Reading substitutions in a minibinder against DinB

The target is the damage-inducible protein DinB from Chytridiomycetes, or possibly one domain of it: MSDAAYYANAGLPFRSIHGTLNHLLLAERLWLERLTGQSGNNGHLALLEHWRQADLYSTKDSTSIYWEEYVKDRNELGQALNEECRLYEEWVAKLPDQVSEEFSYDRKGVLITKPLVETLMHIVNHGTHHRGQISAAVFAAGLPPPVLDMLYYEN

The starting design is a minibinder of 67 residues: QITLDEIYEKIKERFKDFISDEDFDEIKEIAKKSKTGLFPLLQFLFSSPLGNPPPSAEAFRRFLERR

Backbone model:
């Protein structure tokens, strides 16, 4: 797929394929921080909430590309997505023989507790959802859509 | 607290209407050969076309090879 088609407004909630993949990366990083108990980078939550409050996702006529500026370069974004997948797999490899059925994280000073297995399913389902949007945008651009299961390892 | 095997059993229950116990158990054993296999197994199950072809150990091996 050409860079022109990849960055173009494809009519998606996050405007472009690039914007959709940036949203996916941000969400996956946020969830891994929550799963690993890292209190370090609340910038991801603030950025996601800014996007929601600015109504950037609800209008196809927006001239703002703010959500597409999280990682500006297509190749860097692809590398970051692959690295994030690897970090999830590493986290699984480090799990003890017994784990809590729930995990907790801080959200704006409030302790939130979530079921572990159901949250892992949500994270994966969220990725599949957006990869479906990307597959549709590729097809609409006149290109063969990739097989959905391959989208986890291609960008 | 739960074990990794109990996590796989929760996943198996979630998908019981879409994959046989035997096919799931084969896929699980492939995933367990790697400490990292839980996450690819979830990716495979959520991305596989339900019912055509049904999820299978061979399909999962191909999914892992394309990574």
């Amino acid at each position: 797929m050409s860079d022109a088609a990849y960055y173009a407004n494809a009519g998606l909630p996050f405007r472009s394929i690039h914007g959709t993949l940036n949203h996916l990366l941000l969400a996956e990083r946020l969830w891994l921080e929550r799963l690993t108990g890292q209190s370090g980078n609340n910038g991801h939550l603030a950025l996601l909430e800014h996007w929601r409050q600015a109504d950037l996702y609800s209008t196809k006529d927006s001239t703002s590309i703010y959500w597409e500026e999280y990682v500006k370069d297509r190749n860097e974004l692809g590398q970051a997505l692959n690295e994030e997948c690897r970090l999830y797999e590493e986290w699984v490899a480090k799990l003890p023989d017994q784990v809590s059925e729930e995990f907790s994280y801080d959200r704006k000073g409030v302790l939130i507790t979530k079921p572990l297995v159901e949250t892992l399913m949500h994270i994966v389902n969220h990725g599949t959802h957006h990869r479906g949007q990307i597959s549709a945008a590729v097809f609409a651009a006149g290109l063969p859509p990739p097989v959905l299961d391959m989208l986890y390892y291609e960008n | 607290q739960i074990t990794l095997d109990e996590i796989y059993e929760k996943i198996k229950e979630r998908f019981k209407d879409f994959i046989s116990d035997e096919d799931f158990d084969e896929i699980k054993e492939i995933a367990k050969k790697s400490k990292t296999g839980l996450f690819p197994l979830l990716q495979f199950l959520f991305s596989s076309p339900l019912g055509n072809p049904p999820p299978s150990a061979e399909a999962f091996r191909r999914f892992l090879e394309r990574r």

The site is mostly helical, with a loop along one edge. The binder's first residues lie against that loop, at target Q98, V99 and E101, and its first helix meets target V117 and M121. Its third helix crosses a largely nonpolar patch that includes target Y88, V92, L120 and V124, while its C-terminal end reaches target E89, D149 and Y153.

All structures and effects described here are computed, and none has been confirmed by experiment. Each variant carries one substitution in the binder and is compared with the baseline, the best design up to that point.

Is the K35→E variant predicted to be a poorer binder than the baseline? No, it is about equivalent. Binder K35, in the loop before the third helix, rests against target A93, whereas glutamate only grazes V92 and A93. Binder I11 also loses its contact with target M121. Neither side chain has a charged partner here, which may be why reversing the charge matters so little. The baseline keeps K35.

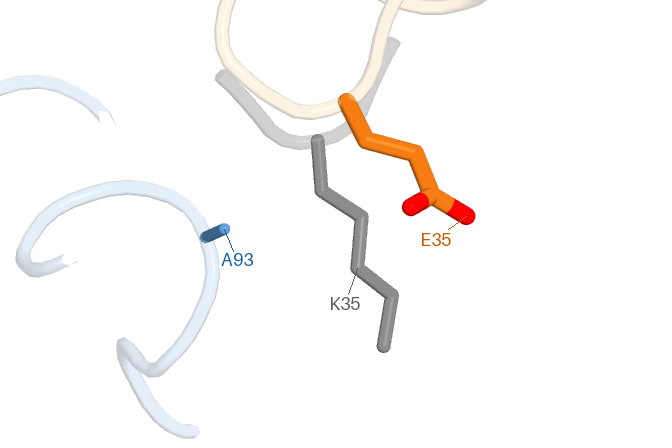
K35→E beside target A93, with the old side chain in gray, the new one in orange and target residues in blue. The close-ups each come from a single predicted structure, whose polar contacts are dashed; the text counts only contacts that most of the models share.

Is R66→Q favourable or unfavourable for predicted binding? Neither; it looks neutral. In the fourth helix, binder R66 forms a salt bridge with target D149 and touches M150. Glutamine gives these up and merely brushes target E154 and N155. Binder S47 and F63 also part from target D149, and binder I11 from target M121. The salt bridge seems to be worth little, as is common for ion pairs open to water. R66 stays.

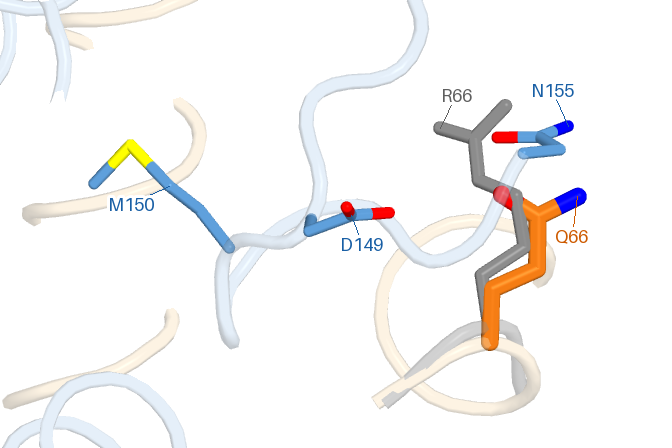
R66→Q with target D149, M150 and N155.

True or false: S47→D is predicted to strengthen binding? True, modelled binding improves. Binder S47, in the third helix, lies against target D149. Aspartate instead makes a hydrogen bond to target T128 and a salt bridge with R131, and it touches Y152, which binder Q43 no longer reaches. The likely source of the gain is that a short carboxylate suits the neighbouring hydroxyl and positive charge on the target. D47 enters the baseline.

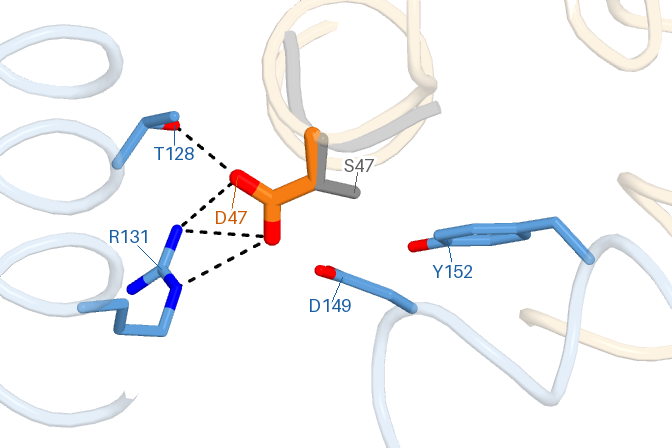
S47→D with target T128, R131, D149 and Y152.

Is the F46→W variant expected to bind more poorly than the baseline? No, it comes out about the same. Binder F46, in the third helix, sits against target M121, V124 and N125. Tryptophan keeps V124 and N125, extends to T128 and hydrogen-bonds to the backbone of M121.

Other contacts shift around it. Binder F39 trades target C85 and E89 for W91 and V92, binder Q43 reaches target R131, and binder K10 loses a salt bridge with target E118. The site appears to accept a larger ring, with gains and losses roughly cancelling. F46 is retained.

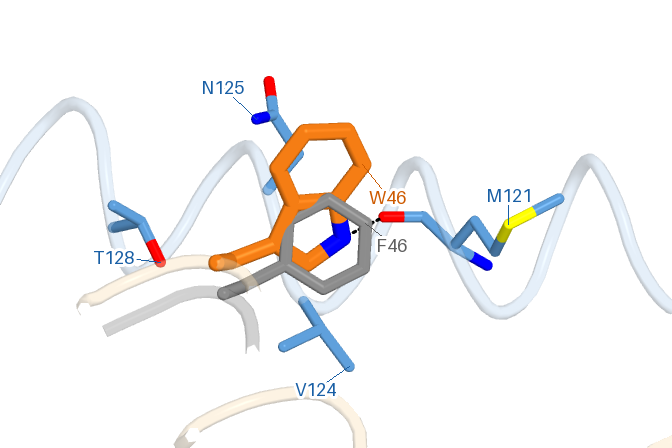
F46→W with target M121, V124, N125 and T128.

Does K35→P look favourable or unfavourable for binding? Favourable, in the prediction. Proline meets target A93 just as lysine does, and at the N-terminus binder I2 gains side-chain contact with target V99. The local contacts do little to explain the improvement. Because proline restricts the backbone, it may hold this loop in a shape that presents the third helix well. P35 joins D47 in the baseline.

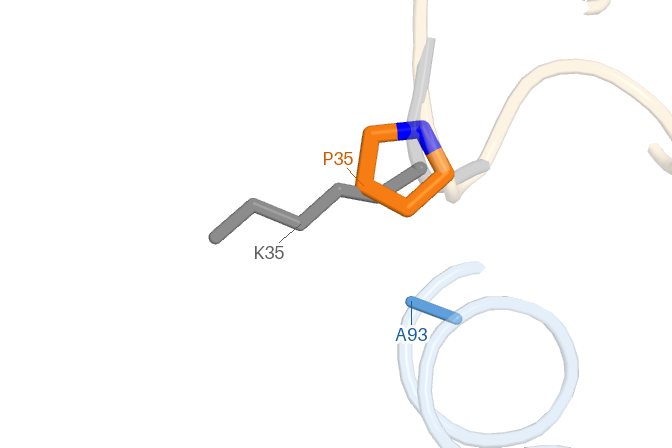
K35→P beside target A93.

True or false: R66→A strengthens predicted binding? False; it is essentially unchanged. In the present baseline, binder R66 only skims target M150, and alanine makes no lasting contact with the target. Together with the glutamine variant, this suggests that position 66 adds little to the interface. The substitution is not carried forward.

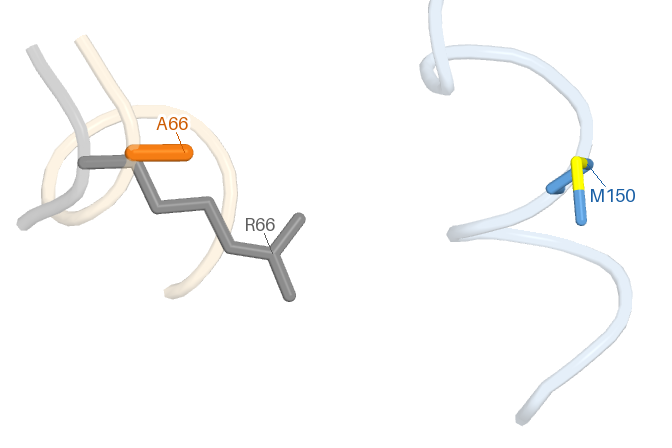
R66→A near target M150.

Is the L38→V variant a poorer binder in the model? Yes, a much poorer one. Binder L38, early in the third helix, leans on target V92. Valine still touches V92, and there are even added contacts, from binder Q1 to target Q98 and V99 and from binder T36 to target A93.

These contacts do not account for the drop. Valine is shorter than leucine and branches next to the backbone, so it may fill the space less well or unsettle the helix. The baseline keeps L38.

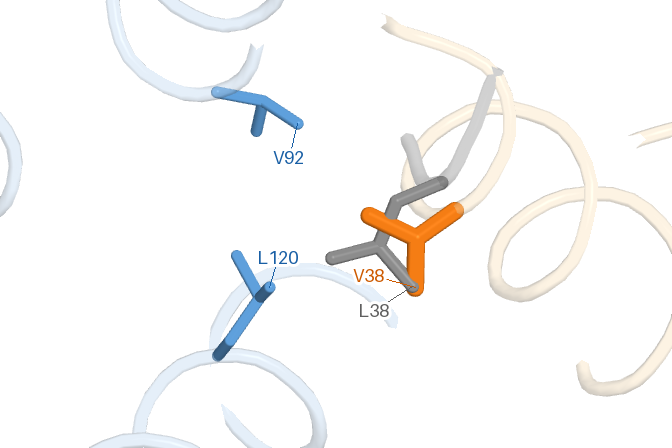
L38→V with target V92 and L120.

Is Q1→F expected to help or harm binding? Neither; the effect looks neutral. Binder Q1, at the tip of the chain, hydrogen-bonds to the backbone of target S100. Phenylalanine cannot make that bond with its side chain and instead lies along target Q98, V99 and S100. A polar contact is exchanged for surface contact, apparently an even trade at this end of the binder. Q1 remains.

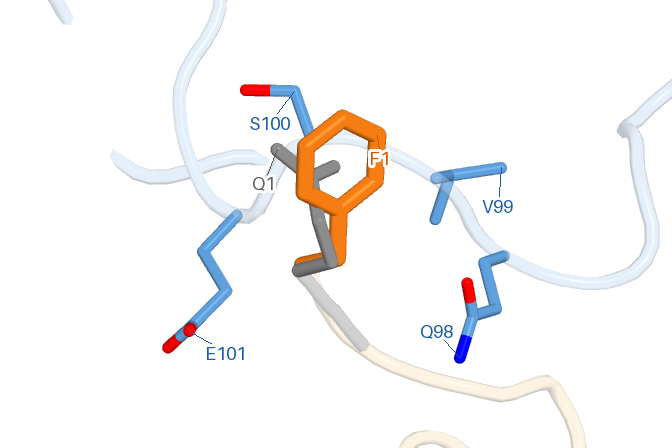
Q1→F with target Q98, V99, S100 and E101.

True or false: I2→M improves computed binding? True, the variant is predicted to bind better. Binder I2, in the N-terminal loop, makes a backbone-to-backbone hydrogen bond with target V99 and touches V99 and E101. Methionine preserves the hydrogen bond and the E101 contact, but its side chain reaches target V117 in place of V99. Binder Q1 also settles against target Q98.

The longer, unbranched side chain probably helps by spanning from the target's loop to the nonpolar face of its helix. The baseline now carries M2, P35 and D47.

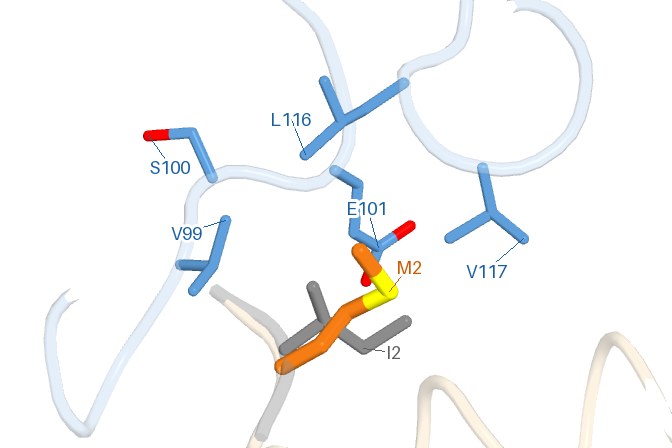
I2→M with target V99, S100, E101, L116 and V117.

Is the P53→W variant predicted to bind less well than the baseline? No, it is equivalent. Position 53 lies in a binder loop, and neither proline nor tryptophan holds a contact with the target. Elsewhere, binder L50 meets target L148, binder F63 meets target D149, and binder R67 hydrogen-bonds to target Y153, all without a net predicted gain. A large nonpolar side chain presumably offers little when it has nothing to lie against. P53 is kept.

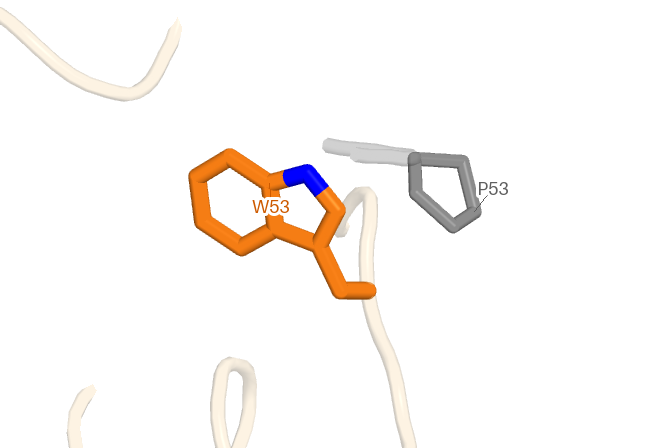
P53→W, with the old binder laid onto the new pose and no target residue close enough to be drawn.

Is I11→N favourable or unfavourable for modelled binding? Strongly unfavourable. Binder I11, in the first helix, has only glancing contact with target V117 and M121. With asparagine, the prediction finds no reliable placement of the binder, so new contacts cannot be described. Isoleucine may support the binder's own core or shelter the edge of the nonpolar interface, and a small polar amide would do either job poorly. I11 stays.

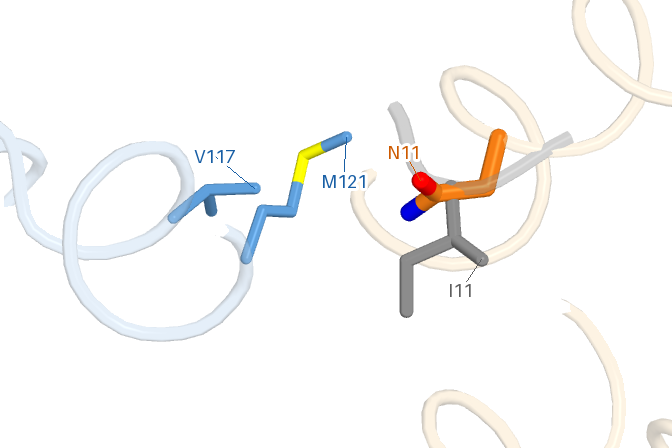
I11→N with target V117 and M121.

True or false: R14→S is expected to strengthen binding? False; predicted binding gets much weaker. Binder R14, also in the first helix, lies against target M121. Serine still touches M121, and binder P40 picks up target E89, so the contacts leave the loss unexplained. Arginine's long carbon chain may cover the methionine more fully, and arginine generally favours a helix more than serine does. The baseline keeps R14.

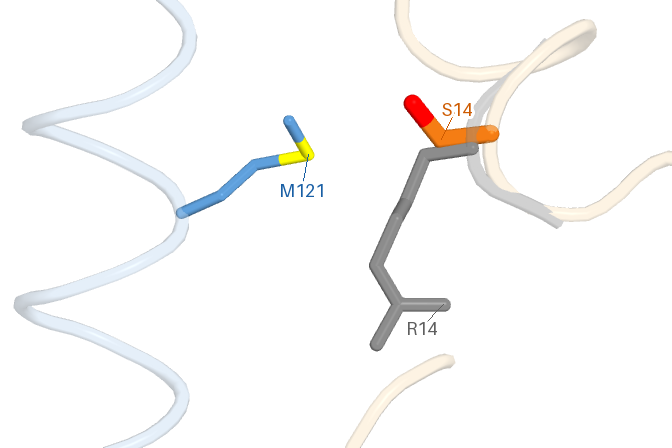
R14→S beside target M121.

Is the I7→Y variant a poorer binder by prediction? Yes, far poorer. Binder I7, in the first helix, nestles against target V99 and V117. Tyrosine keeps both, adds L116 and hydrogen-bonds to the backbone of S100, but binder M2 loses its contact with target V117. The bulky ring may crowd the space that the compact isoleucine shares with M2, at a cost the new hydrogen bond does not repay. I7 is retained.

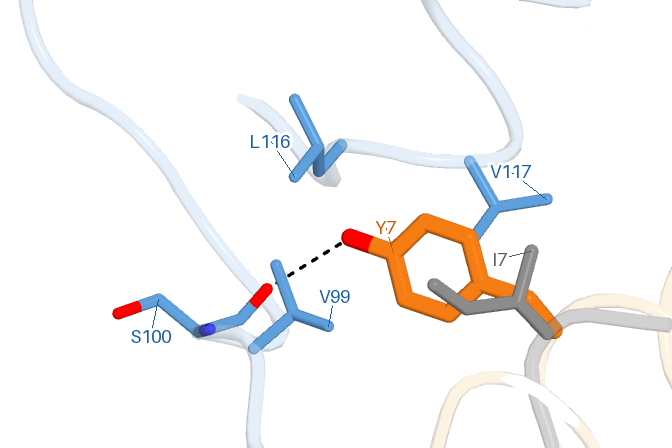
I7→Y with target V99, S100, L116 and V117.

Does the model treat F46→M as favourable or unfavourable? Unfavourable, by a large margin. Methionine touches the same target residues as phenylalanine: M121, V124 and N125. Binder F39 loses target C85 and E89, the salt bridge to target E118 passes from binder K10 to R14, and binder M2 gains target V99.

The same F39 and K10 losses occur with tryptophan at no net cost, so they are unlikely to be the whole explanation. More plausibly, a broad, rigid ring fits this surface better than a flexible chain. F46 stays.

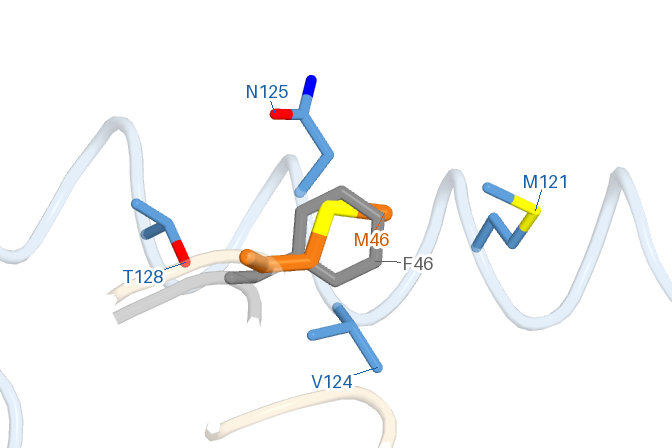
F46→M with target M121, V124, N125 and T128.

True or false: P35→V strengthens modelled binding? False; it gets weaker. Valine touches target A93 as proline does, and binder M2 gains contact with target V99, so the contacts offer no clear cause. Lysine, valine and proline all reach A93, yet proline is preferred. That pattern fits the inference that loop shape matters here more than nonpolar contact does. P35 remains in the baseline.

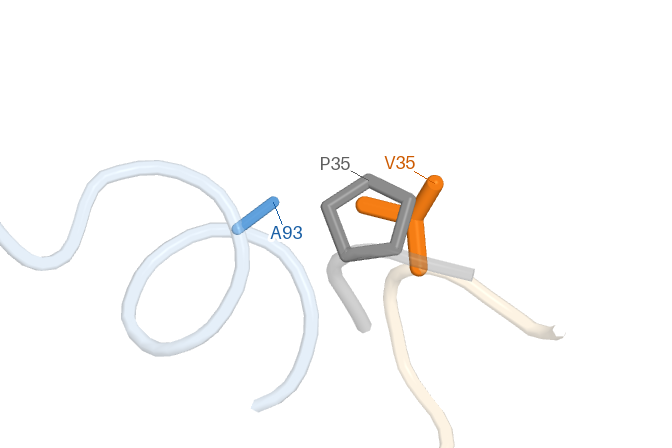
P35→V beside target A93.

Is the N52→Q variant expected to be a poorer binder than the baseline? No, an equivalent one. Binder N52 sits in the loop after the third helix, without a settled contact on the target. Glutamine carries the same amide on a slightly longer chain and finds no partner either, which is consistent with the lack of effect. N52 is kept.

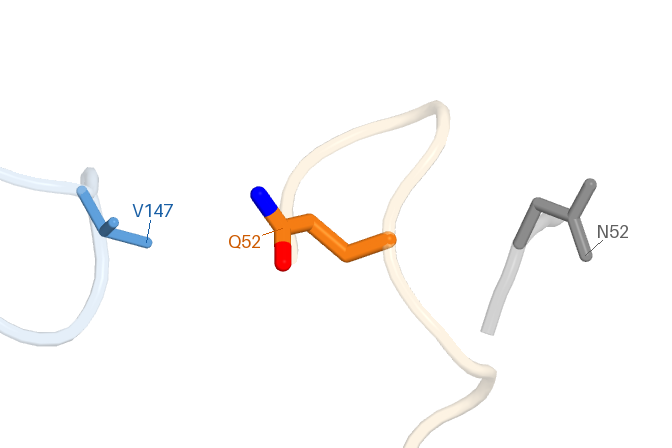
N52→Q near target V147, with the old binder laid onto the new pose.

Is R67→K favourable or unfavourable in the prediction? Neither; it looks neutral. Binder R67, the last residue of the chain, forms a salt bridge with target E89, and lysine forms it too. Either positive side chain seems adequate, although this variant does not test whether the charge is needed at all. R67 stays.

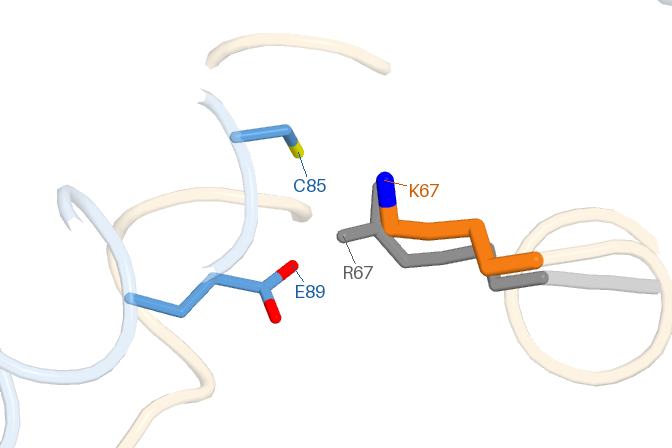
R67→K with target C85 and E89.

True or false: F46→S is predicted to strengthen binding? False; modelled binding weakens. Serine gives up the ring's contacts with target M121, V124 and N125 and makes a hydrogen bond to T128 instead. The lost nonpolar cover probably outweighs that bond. Serine is nevertheless less damaging than methionine, so size alone does not order the variants, and the hydrogen bond may offer some compensation. The baseline keeps F46.

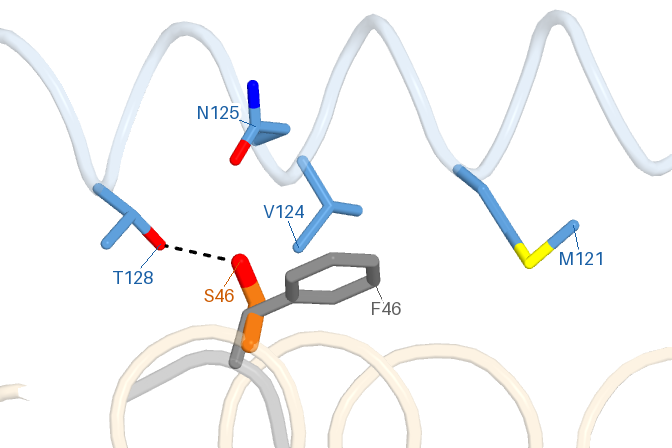
F46→S with target M121, V124, N125 and T128.

The best design overall combines I2→M, K35→P and S47→D. It is predicted to bind far better than the starting design, and its interface is modelled with confidence.

Its sequence is: QMTLDEIYEKIKERFKDFISDEDFDEIKEIAKKSPTGLFPLLQFLFDSPLGNPPPSAEAFRRFLERR

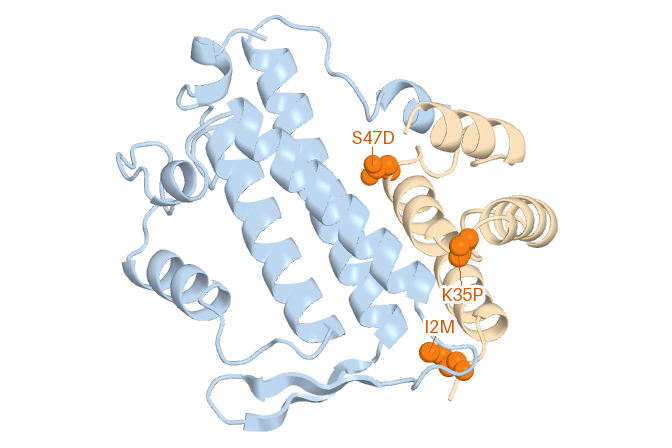
The whole final complex, with the target in pale blue, the binder in pale orange and the side chains that differ from the start as orange spheres.

For this target, the predictions favour a close nonpolar fit along the binder's third helix. That means leucine at 38 against target V92 and an aromatic ring at 46 against target M121, V124 and N125. Binder F39 and L42 cover target L120 and V124 between them, though neither is varied here. At the ends of this stretch, the preferred residues are proline at 35, beside target A93, and aspartate at 47, facing target T128 and R131.

Around target V99, V117 and M121, the predictions favour methionine at binder position 2, compact isoleucines at 7 and 11, and the long side chain of arginine at 14. Binder positions 1, 52, 53, 66 and 67 tolerate the substitutions tried but gain nothing from them. The changes to avoid, by these predictions, are a bulky ring at 7, a small polar residue at 11 or 14, valine at 35 or 38, and loss of the aromatic ring at 46.